# Side-chain swaps in a nanobody against proteasome assembly chaperone 3

The target, proteasome assembly chaperone 3 from Hymenoptera (possibly a single domain of it): MPKSTYNCGILVNGNHTDIVLKIYSNRLFLIVTQFEKLGSLVTVNRGSPINQFDSDIYTAQTIFGNDSEKIHAAARYIAESIKIDRPLLISIALKDYELLTVKKIVAAIKKVKEN

The starting binder, a 123-residue nanobody: EVQLLESGGGEVQPGGSLRLSCAASGFNFDDLILSWYRQAPGKQREWVSTIFFGGRSNYAESVKGRFTISRDNAKNTLYLQMSSLRAEDTAVYYCATLDLADEGSPLGGFDYWGQGTLVTVKP

Backbone model:
């Protein structure tokens, strides 16, 4: 059972976008989709720094779906921007992965948690 | 103890249909992400389809339009309806789960796998 579940539907650049966030004890599960179906499923883990003064490194790995760098970059950006405290499992399907689009997605995710 | 058991495999002619089942026990089925994978002789295991607890699904391009994944939460059972079968669909089919609530689960994939069921599409 998830500890918390949040969801909303918003318009991003005129496209209906469903956001679902489920918080589990050991991971975050996030759906961000502009389609009726699943997109790629990607894990993002925050690497443990050997040097505690270095910036954390986020690594993305595709479990299924499109294994493109643009999707990995979007997933890492989301994880960093929402400051994940546990591994992120994200299902993502956007009509475009432009930085401005992904920034609007991040803003929406942050607002979903405030409710 | 958790278990996944596939059934429904067999021999079929090209253009035929089969329905595979995967019975899941020992899980909270509502927290499972459920998938089908397949492995042809001498090939790497390949993803076929995934369904989430809310019913959203996705398919590998090679099976899109021919295969339908579904789940019956009351029976704790995952299905794969296969139609318009081709020789290239010959493989052992596995169901796999990712249990979102499993605190011991590592990142990187599906944690639990069945033993598989063989599908043979005759030439």
């Amino acid at each position: 059972m998830p500890k918390s579940t949040y969801n909303c539907g918003i318009l991003v650049n005129g496209n209906h976008t469903d956001i679902v966030l489920k918080i589990y004890s050991n991971r975050l599960f996030l759906i961000v989709t502009q389609f009726e179906k699943l997109g790629s499923l990607v894990t993002v883990n925050r690497g443990s720094p050997i040097n505690q003064f270095d910036s954390d490194i986020y690594t993305a790995q595709t479990i299924f779906g499109n294994d493109s760098e643009k999707i990995h970059a979007a997933a890492r950006y989301i994880a960093e921007s929402i400051k994940i405290d546990r591994p992120l499992l994200i299902s993502i399907a956007l009509k475009d992965y432009e930085l401005l689009t992904v920034k609007k997605i991040v803003a929406a995710i942050k607002k979903v948690k405030e409710n | 103890e958790v278990q996944l058991l596939e059934s429904g495999g067999g021999e079929v002619q090209p253009g035929g249909s089969l329905r595979l089942s995967c019975a899941a026990s020992g899980f909270n089925f509502d927290d499972l992400i459920l998938s089908w994978y397949r492995q042809a002789p001498g090939k790497q295991r390949e993803w076929v389809s995934t369904i989430f607890f809310g019913g959203r699904s996705n398919y590998a391009e090679s099976v899109k339009g021919r295969f339908t994944i579904s789940r019956d939460n009351a029976k704790n059972t995952l299905y794969l309806q296969m139609s318009s079968l081709r020789a290239e669909d010959t493989a052992v089919y596995y169901c796999a789960t990712l249990d979102l609530a499993d605190e011991g689960s590592p990142l990187g994939g599906f944690d639990y796998w069945g033993q598989g069921t063989l599908v043979t599409v005759k030439p």

The site combines a largely hydrophobic set of strand residues, including target Phe29, Ile31, Ile63, Phe64 and Leu89, with loops that carry target Tyr24 to Arg27 and Lys37 to Gly39. The binder's CDR3 meets the first loop, CDR2 meets the second and the strands, and CDR1 reaches the target's amino terminus. Numbering is sequential along each chain and follows no antibody scheme.

All structures and binding effects here are computed, and only experiments could confirm them. Each variant is built on the best design so far, the incumbent, and compared with it.

## L100F and A101Y

I need a binder at least as good as the starting design. Is the variant with L100F and A101Y predicted to clear that bar?

No, it falls far short. In CDR3, Leu100 rests against target Tyr24 and Phe29, and Ala101 against the same tyrosine. With aromatic rings at both positions, the binder cannot be placed reliably. Crowding is plausible, but this pair does not show which swap is responsible.

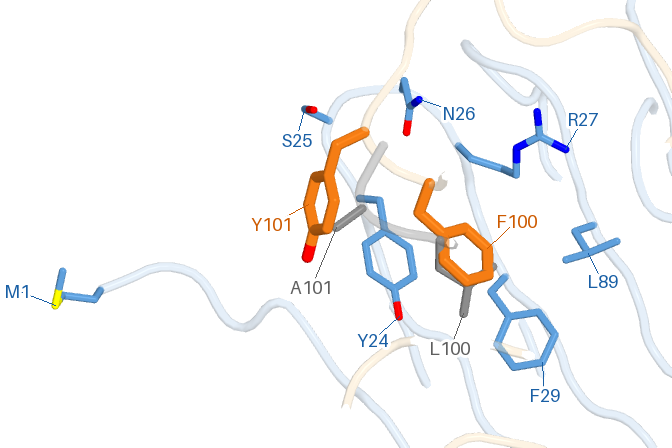
L100F and A101Y near target Tyr24 and Phe29, with old side chains gray, new ones orange and target residues blue. The close-ups each come from a single predicted structure, whose polar contacts are dashed; a bond that most other predictions lack is treated as absent in the text.

## L100D and S105Y

Do L100D and S105Y make this nanobody a weaker predicted binder?

Yes, much weaker. Aspartate puts a charge where binder Leu100 meets aromatic rings, while tyrosine replaces the small CDR3 Ser105 that hydrogen-bonds to target Arg27. Either could be costly, and no dependable complex emerges to distinguish them.

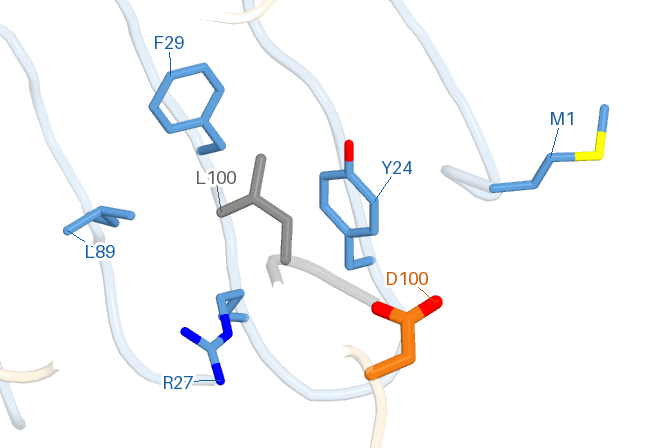
L100D overlaid on the incumbent's pose, near target Tyr24, Arg27 and Phe29.

## L100F

Is the L100F variant expected to bind less well than the incumbent?

Yes, far less well. This swap alone leaves the binding mode uncertain, without any help from A101Y. Phenylalanine might seem a natural partner for target Tyr24 and Phe29, but its rigid ring probably fits poorly in the space leucine occupies.

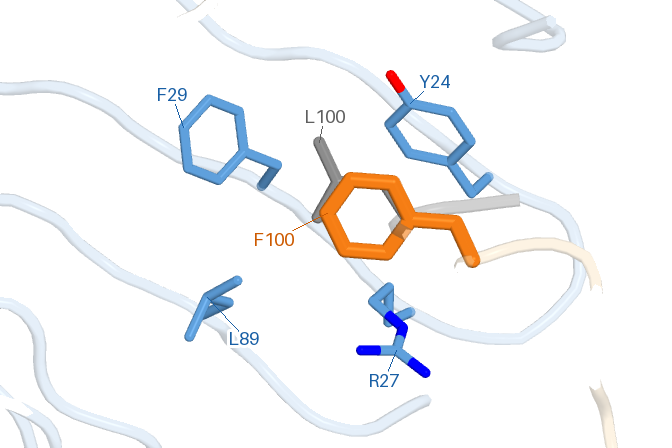
L100F overlaid on the incumbent's pose, beside target Tyr24 and Phe29.

## L100M

Judge the L100M variant: does predicted binding drop?

Yes, it drops sharply. Methionine is hydrophobic and close to leucine in volume, yet it yields no trustworthy pose. This suggests that target Tyr24 and Phe29 favor leucine's branched shape over a longer, more flexible chain.

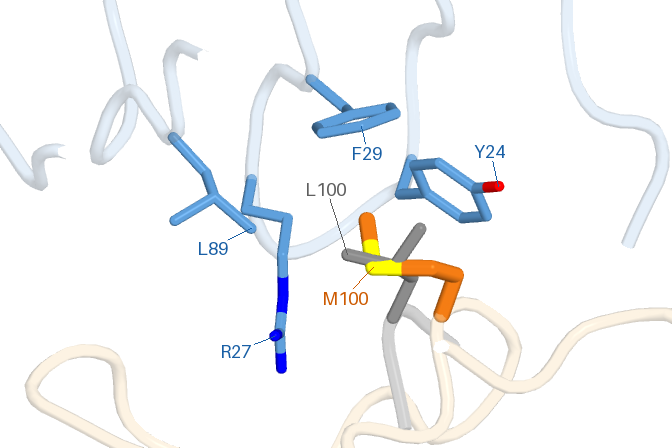
L100M with target Tyr24, Arg27, Phe29 and Leu89.

## L98I and G104N

Is the variant with L98I and G104N predicted to be at least as good as the incumbent?

Yes, it surpasses it, and both swaps carry forward. In CDR3, Leu98 only grazes target Arg27 and Leu89, whereas Ile98 packs against that leucine. Binder Gly104 has no consistent partner, and Asn104 brushes target Asn26. Elsewhere, binder Asp31 gains packing with target Tyr24, and binder Leu107 with target Arg27. A closer hydrophobic fit at position 98 may contribute, but neither swap is tested alone.

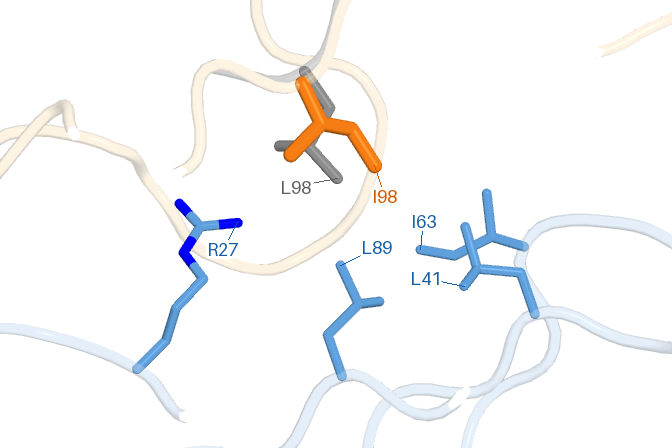
L98I among target Arg27, Leu41, Ile63 and Leu89.

## L100I

Does L100I make the new incumbent a weaker binder in the model?

Yes, far weaker. Binder Ile100 keeps leucine's contact with target Tyr24 but loses target Phe29. Binder Asp31 also loses its hydrogen bond and packing with that tyrosine, and binder Ile98 comes away from target Leu89. Moving the branch nearer the backbone apparently disturbs the surrounding interface too.

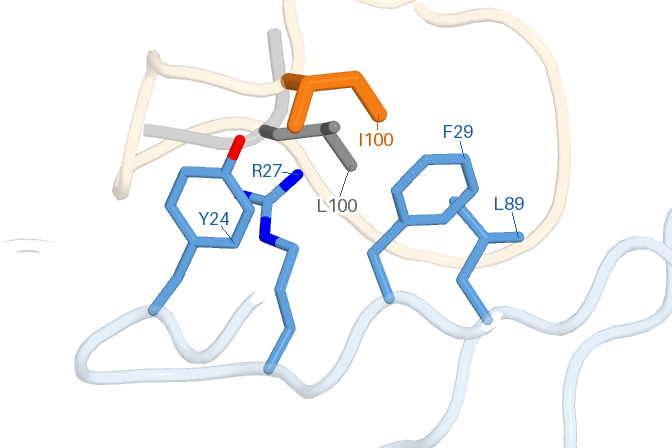
L100I beside target Tyr24, Phe29 and Leu89.

## I98F

Is the I98F variant predicted to bind less well than the incumbent?

Yes, much less well. Binder Ile98 sits against target Leu89, and with phenylalanine there the complex has no reliable arrangement. The ring may be too bulky for this spot.

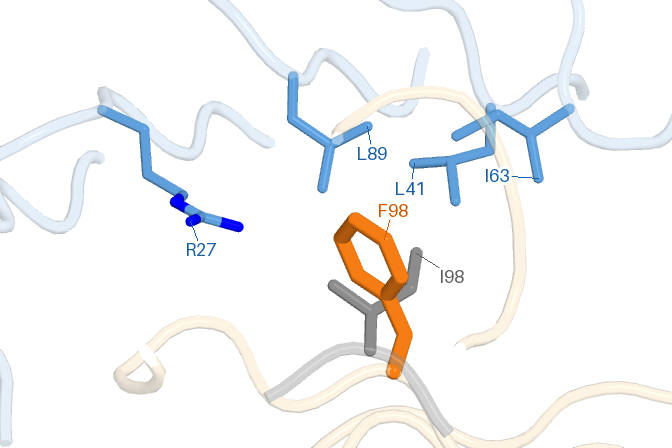
I98F near target Arg27, Leu41, Ile63 and Leu89.

## T50W and L100M

Judge the variant with T50W and L100M: does computed binding drop?

Yes, steeply. The small CDR2 Thr50 lies against target Leu38 and Phe64, where tryptophan would need much more room. No credible pose results, but L100M already has that effect alone, so this says little about T50W itself.

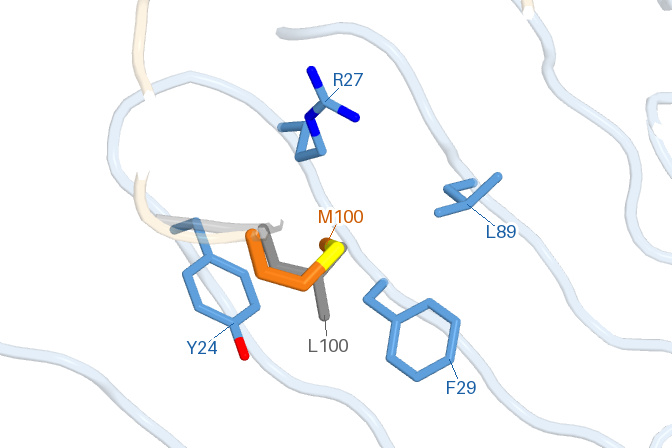
L100M near target Tyr24 and Phe29.

## F52V and N58F

I need to match the incumbent at least. Is the variant with F52V and N58F expected to clear that bar?

No, it falls short. In CDR2, Phe52 contacts target Phe29, Ile31, Leu38 and Ser91, while the shorter valine merely skims the first two. Binder Asn58 lies against target Leu38 and hydrogen-bonds to the backbone of target Gly39; phenylalanine trades these contacts for packing with target Thr33.

Binder Phe53 picks up target Val20 and Ile31, apparently without making up the difference. The cost could come from lost hydrophobic coverage, the lost hydrogen bond, or both.

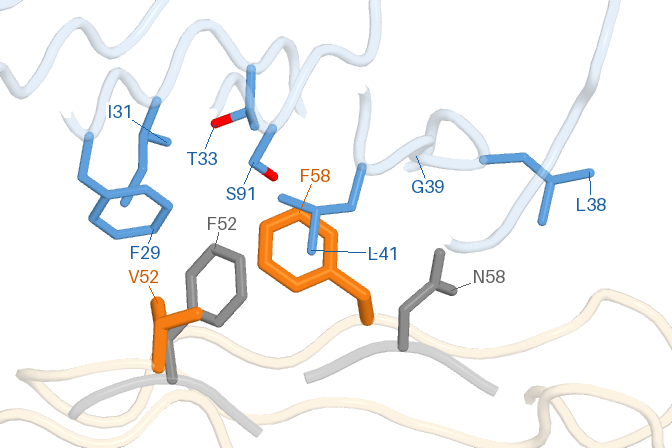
F52V and N58F with target Phe29, Ile31, Thr33, Leu38 and Gly39.

## N58Q

Does N58Q make this nanobody a weaker predicted binder?

No, a stronger one, and it becomes the incumbent. Binder Gln58 keeps asparagine's packing with target Leu38 and its hydrogen bond to the backbone of target Gly39, and it also bonds to that leucine's backbone. The extra methylene probably lets the same amide group reach the loop more comfortably. The gain comes even though binder Arg56 loses packing with target Asp18.

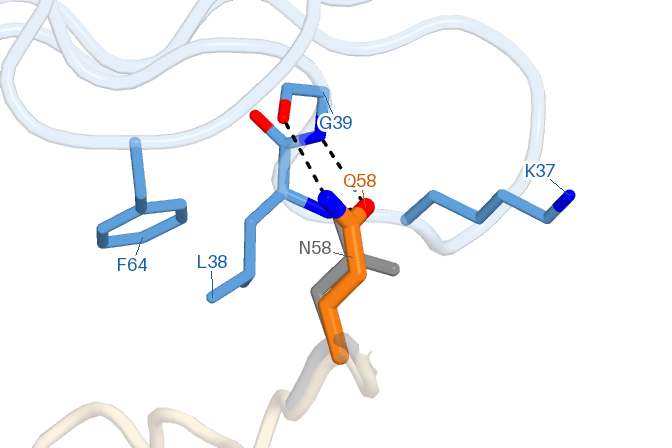
N58Q beside target Lys37, Leu38, Gly39 and Phe64.

## I98Y

Does the I98Y variant bind less well than the incumbent in the model?

Yes, far less well. Binder Tyr98 keeps the contact with target Leu89 and adds packing and a hydrogen bond with target Arg27. However, binder Ser105 loses its hydrogen bond to that arginine, and binder Leu107 its packing. The large ring seems to make its own contacts at the expense of the rest of CDR3.

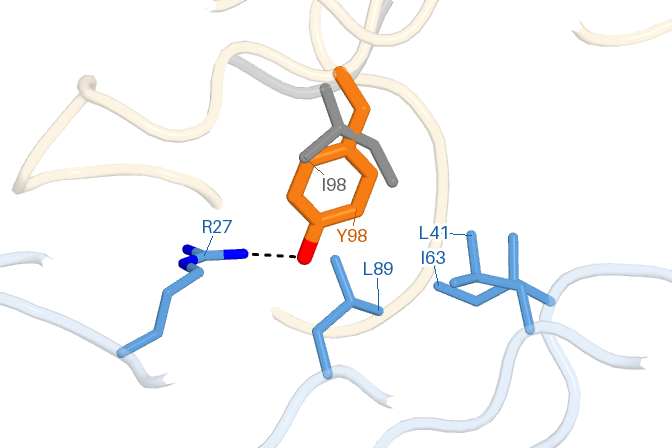
I98Y with target Arg27 and Leu89.

## D31L

Judge the D31L variant: is binding expected to drop?

Yes, by a wide margin. In CDR1, Asp31 hydrogen-bonds to the backbone of target Met1 and to target Tyr24, which it also lies against. Leucine is similar in outline but has no side-chain atoms that can make those bonds, a likely reason why no convincing complex forms.

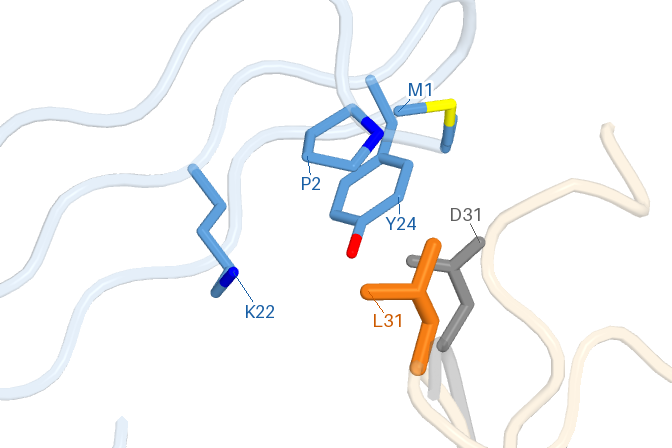
D31L overlaid on the incumbent's pose, near target Met1, Lys22 and Tyr24.

## I98V

Is the I98V variant predicted to meet the bar set by the incumbent?

No, it falls far short. Valine keeps isoleucine's branching but is a carbon smaller, and packing with target Leu89 dwindles to light contact with it and target Arg27. Position 98 appears to need enough reach as well as limited bulk, although this small change in contacts does not fully explain so large a loss.

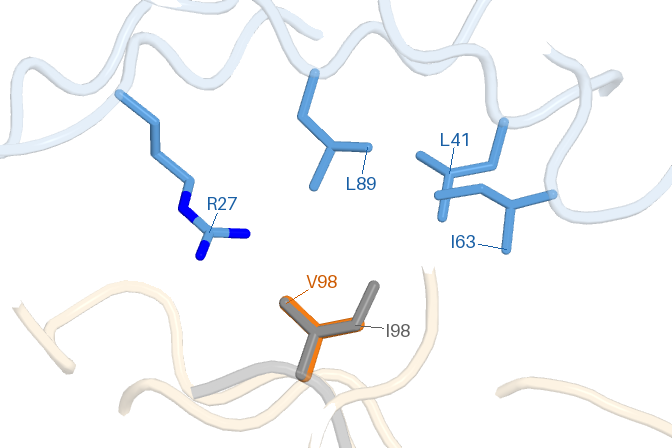
I98V among target Arg27, Leu41, Ile63 and Leu89.

## T50K

Does T50K weaken predicted binding?

Yes, greatly. Binder Thr50 is tucked against the hydrophobic target Leu38 and Phe64, and the lysine variant finds no well-defined position on the target. Burying a charge there is probably costly, and lysine's length may add to the trouble.

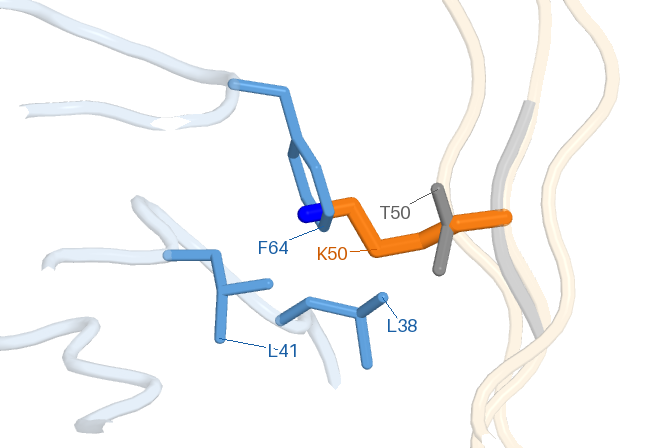
T50K overlaid on the incumbent's pose, near target Leu38, Leu41 and Phe64.

## S57T and L107G

Is the variant with S57T and L107G expected to bind less well than the incumbent?

Yes, less well. In CDR2, Ser57 only brushes target Leu38, whereas Thr57 forms a backbone-to-backbone hydrogen bond with it. In CDR3, Leu107 rests on target Arg27 and Pro87, while glycine scarcely reaches target Arg27 and Thr43. Target Phe64 gains contact with binder Gln58 and loses it with binder Phe110. Removing the leucine side chain plausibly outweighs the gains, but the two swaps are not separated.

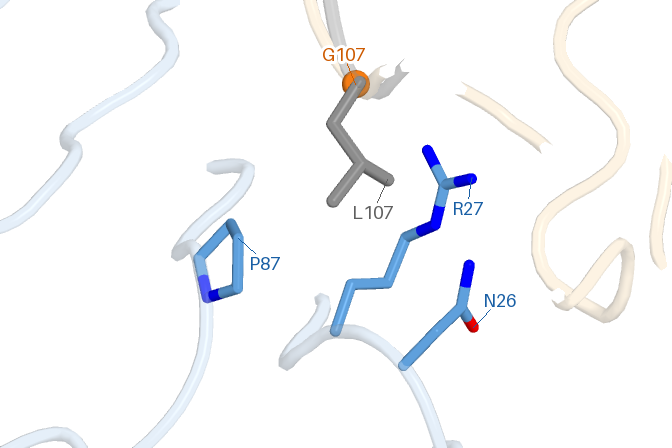
L107G near target Asn26, Arg27 and Pro87.

## D31I

Judge the D31I variant: does modelled binding drop?

Yes, it drops a long way. Isoleucine at binder position 31 just grazes target Met1, giving up aspartate's hydrogen bonds and its contact with target Tyr24. Binder Leu100 gains packing with target Arg27, but binder Phe110 loses target Phe64. Together with D31L, this points to a need for polar chemistry here.

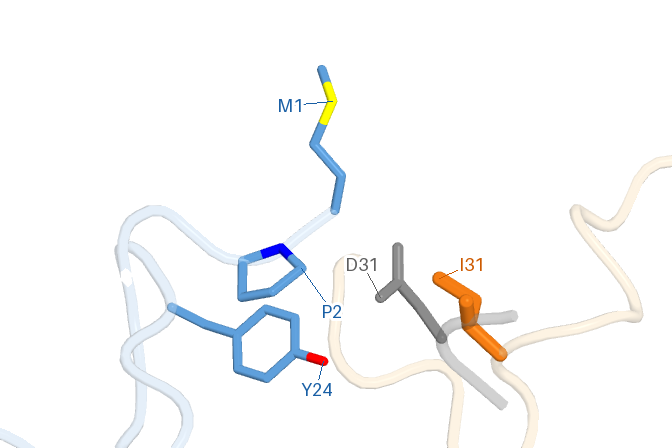
D31I beside target Met1, Pro2 and Tyr24.

## G109S

I need a binder no worse than the incumbent. Is the G109S variant predicted to qualify?

No, it falls short. In CDR3, Gly109 lightly touches target Ile63, and serine finds no lasting partner. Binder Arg56 gains packing with target Asp18 and binder Glu103 a backbone hydrogen bond to target Asn26, while binder Phe110 leaves target Phe64. Glycine may permit a backbone shape that seats the neighboring phenylalanine.

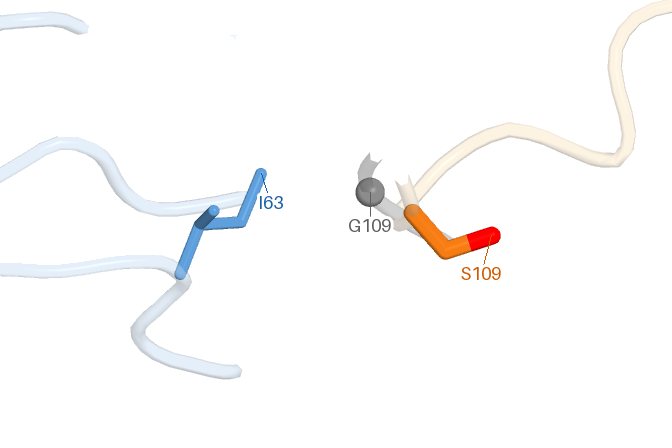
G109S next to target Ile63.

## D31I and Q58R

Do D31I and Q58R make this nanobody a weaker binder in the model?

Yes, much weaker. The swaps replace the binder side chains that hydrogen-bond to target Met1 and Tyr24 and to the backbone of target Leu38 and Gly39, and the resulting pose is unreliable. D31I is very costly alone, so the arginine's own effect remains unknown.

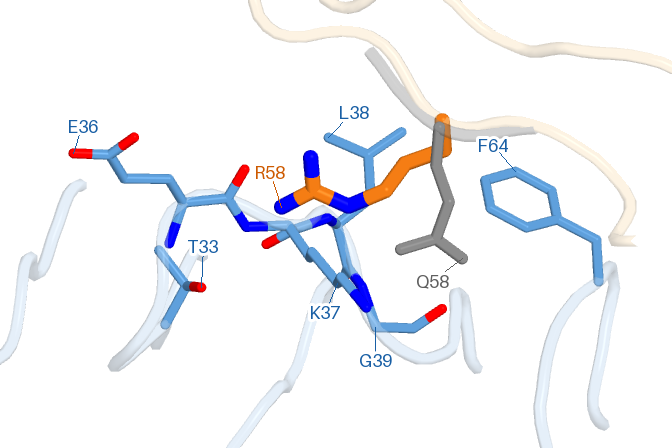
Q58R overlaid on the incumbent's pose, near target Lys37, Leu38 and Gly39.

## D99Y

Is the D99Y variant predicted to bind less well than the incumbent?

Yes, far less well. In CDR3, Asp99 makes a backbone hydrogen bond to target Arg27, while Tyr99 holds no stable contact with the target. Since tyrosine has the same backbone atoms, the effect is probably indirect, perhaps a change in the shape of the loop.

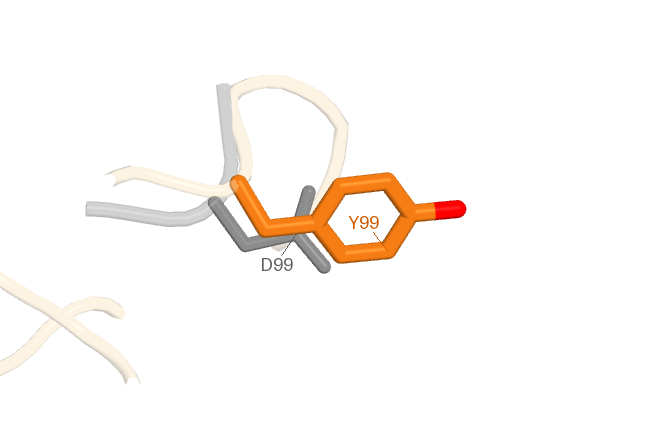
D99Y, with no target residue close enough to be drawn.

## L98I, G104N and N58Q together

The best design overall: EVQLLESGGGEVQPGGSLRLSCAASGFNFDDLILSWYRQAPGKQREWVSTIFFGGRSQYAESVKGRFTISRDNAKNTLYLQMSSLRAEDTAVYYCATIDLADENSPLGGFDYWGQGTLVTVKP

It carries N58Q, L98I and G104N, has a confidently modelled interface, and is predicted to bind far better than the starting design.

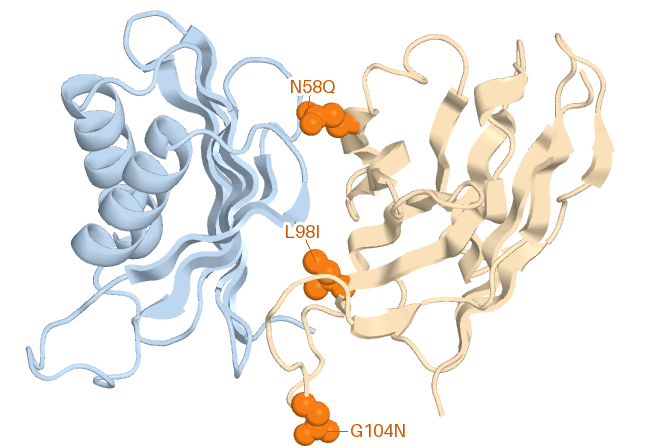
The whole final complex, with the target pale blue, the binder pale orange and the side chains from N58Q, L98I and G104N as orange spheres.

## What this target wants from a binder

The predictions favor closely fitted aliphatic side chains in CDR3: leucine at binder position 100 against target Tyr24 and Phe29, and isoleucine at 98 against target Leu89. Around them, they favor keeping binder Asp99 and Gly109, possibly for loop shape. Binder Ser105 and Leu107 engage target Arg27, though the case for keeping them, like that for binder Asn104, rests mainly on paired swaps.

Where the target offers backbone groups, the predictions favor hydrogen-bonding side chains: aspartate at binder position 31 for target Met1 and the nearby Tyr24, and glutamine at 58 for target Leu38 and Gly39. Over the hydrophobic strands, the best design keeps a compact Thr50 and the aromatic Trp47, Phe52 and Phe110.

The predictions argue against rings at binder positions 98 to 100, aliphatic replacements at 31 and lysine at 50. Even conservative swaps such as L100I, L100M and I98V carry large computed costs, and a new contact is no assurance of improvement when neighboring residues lose theirs.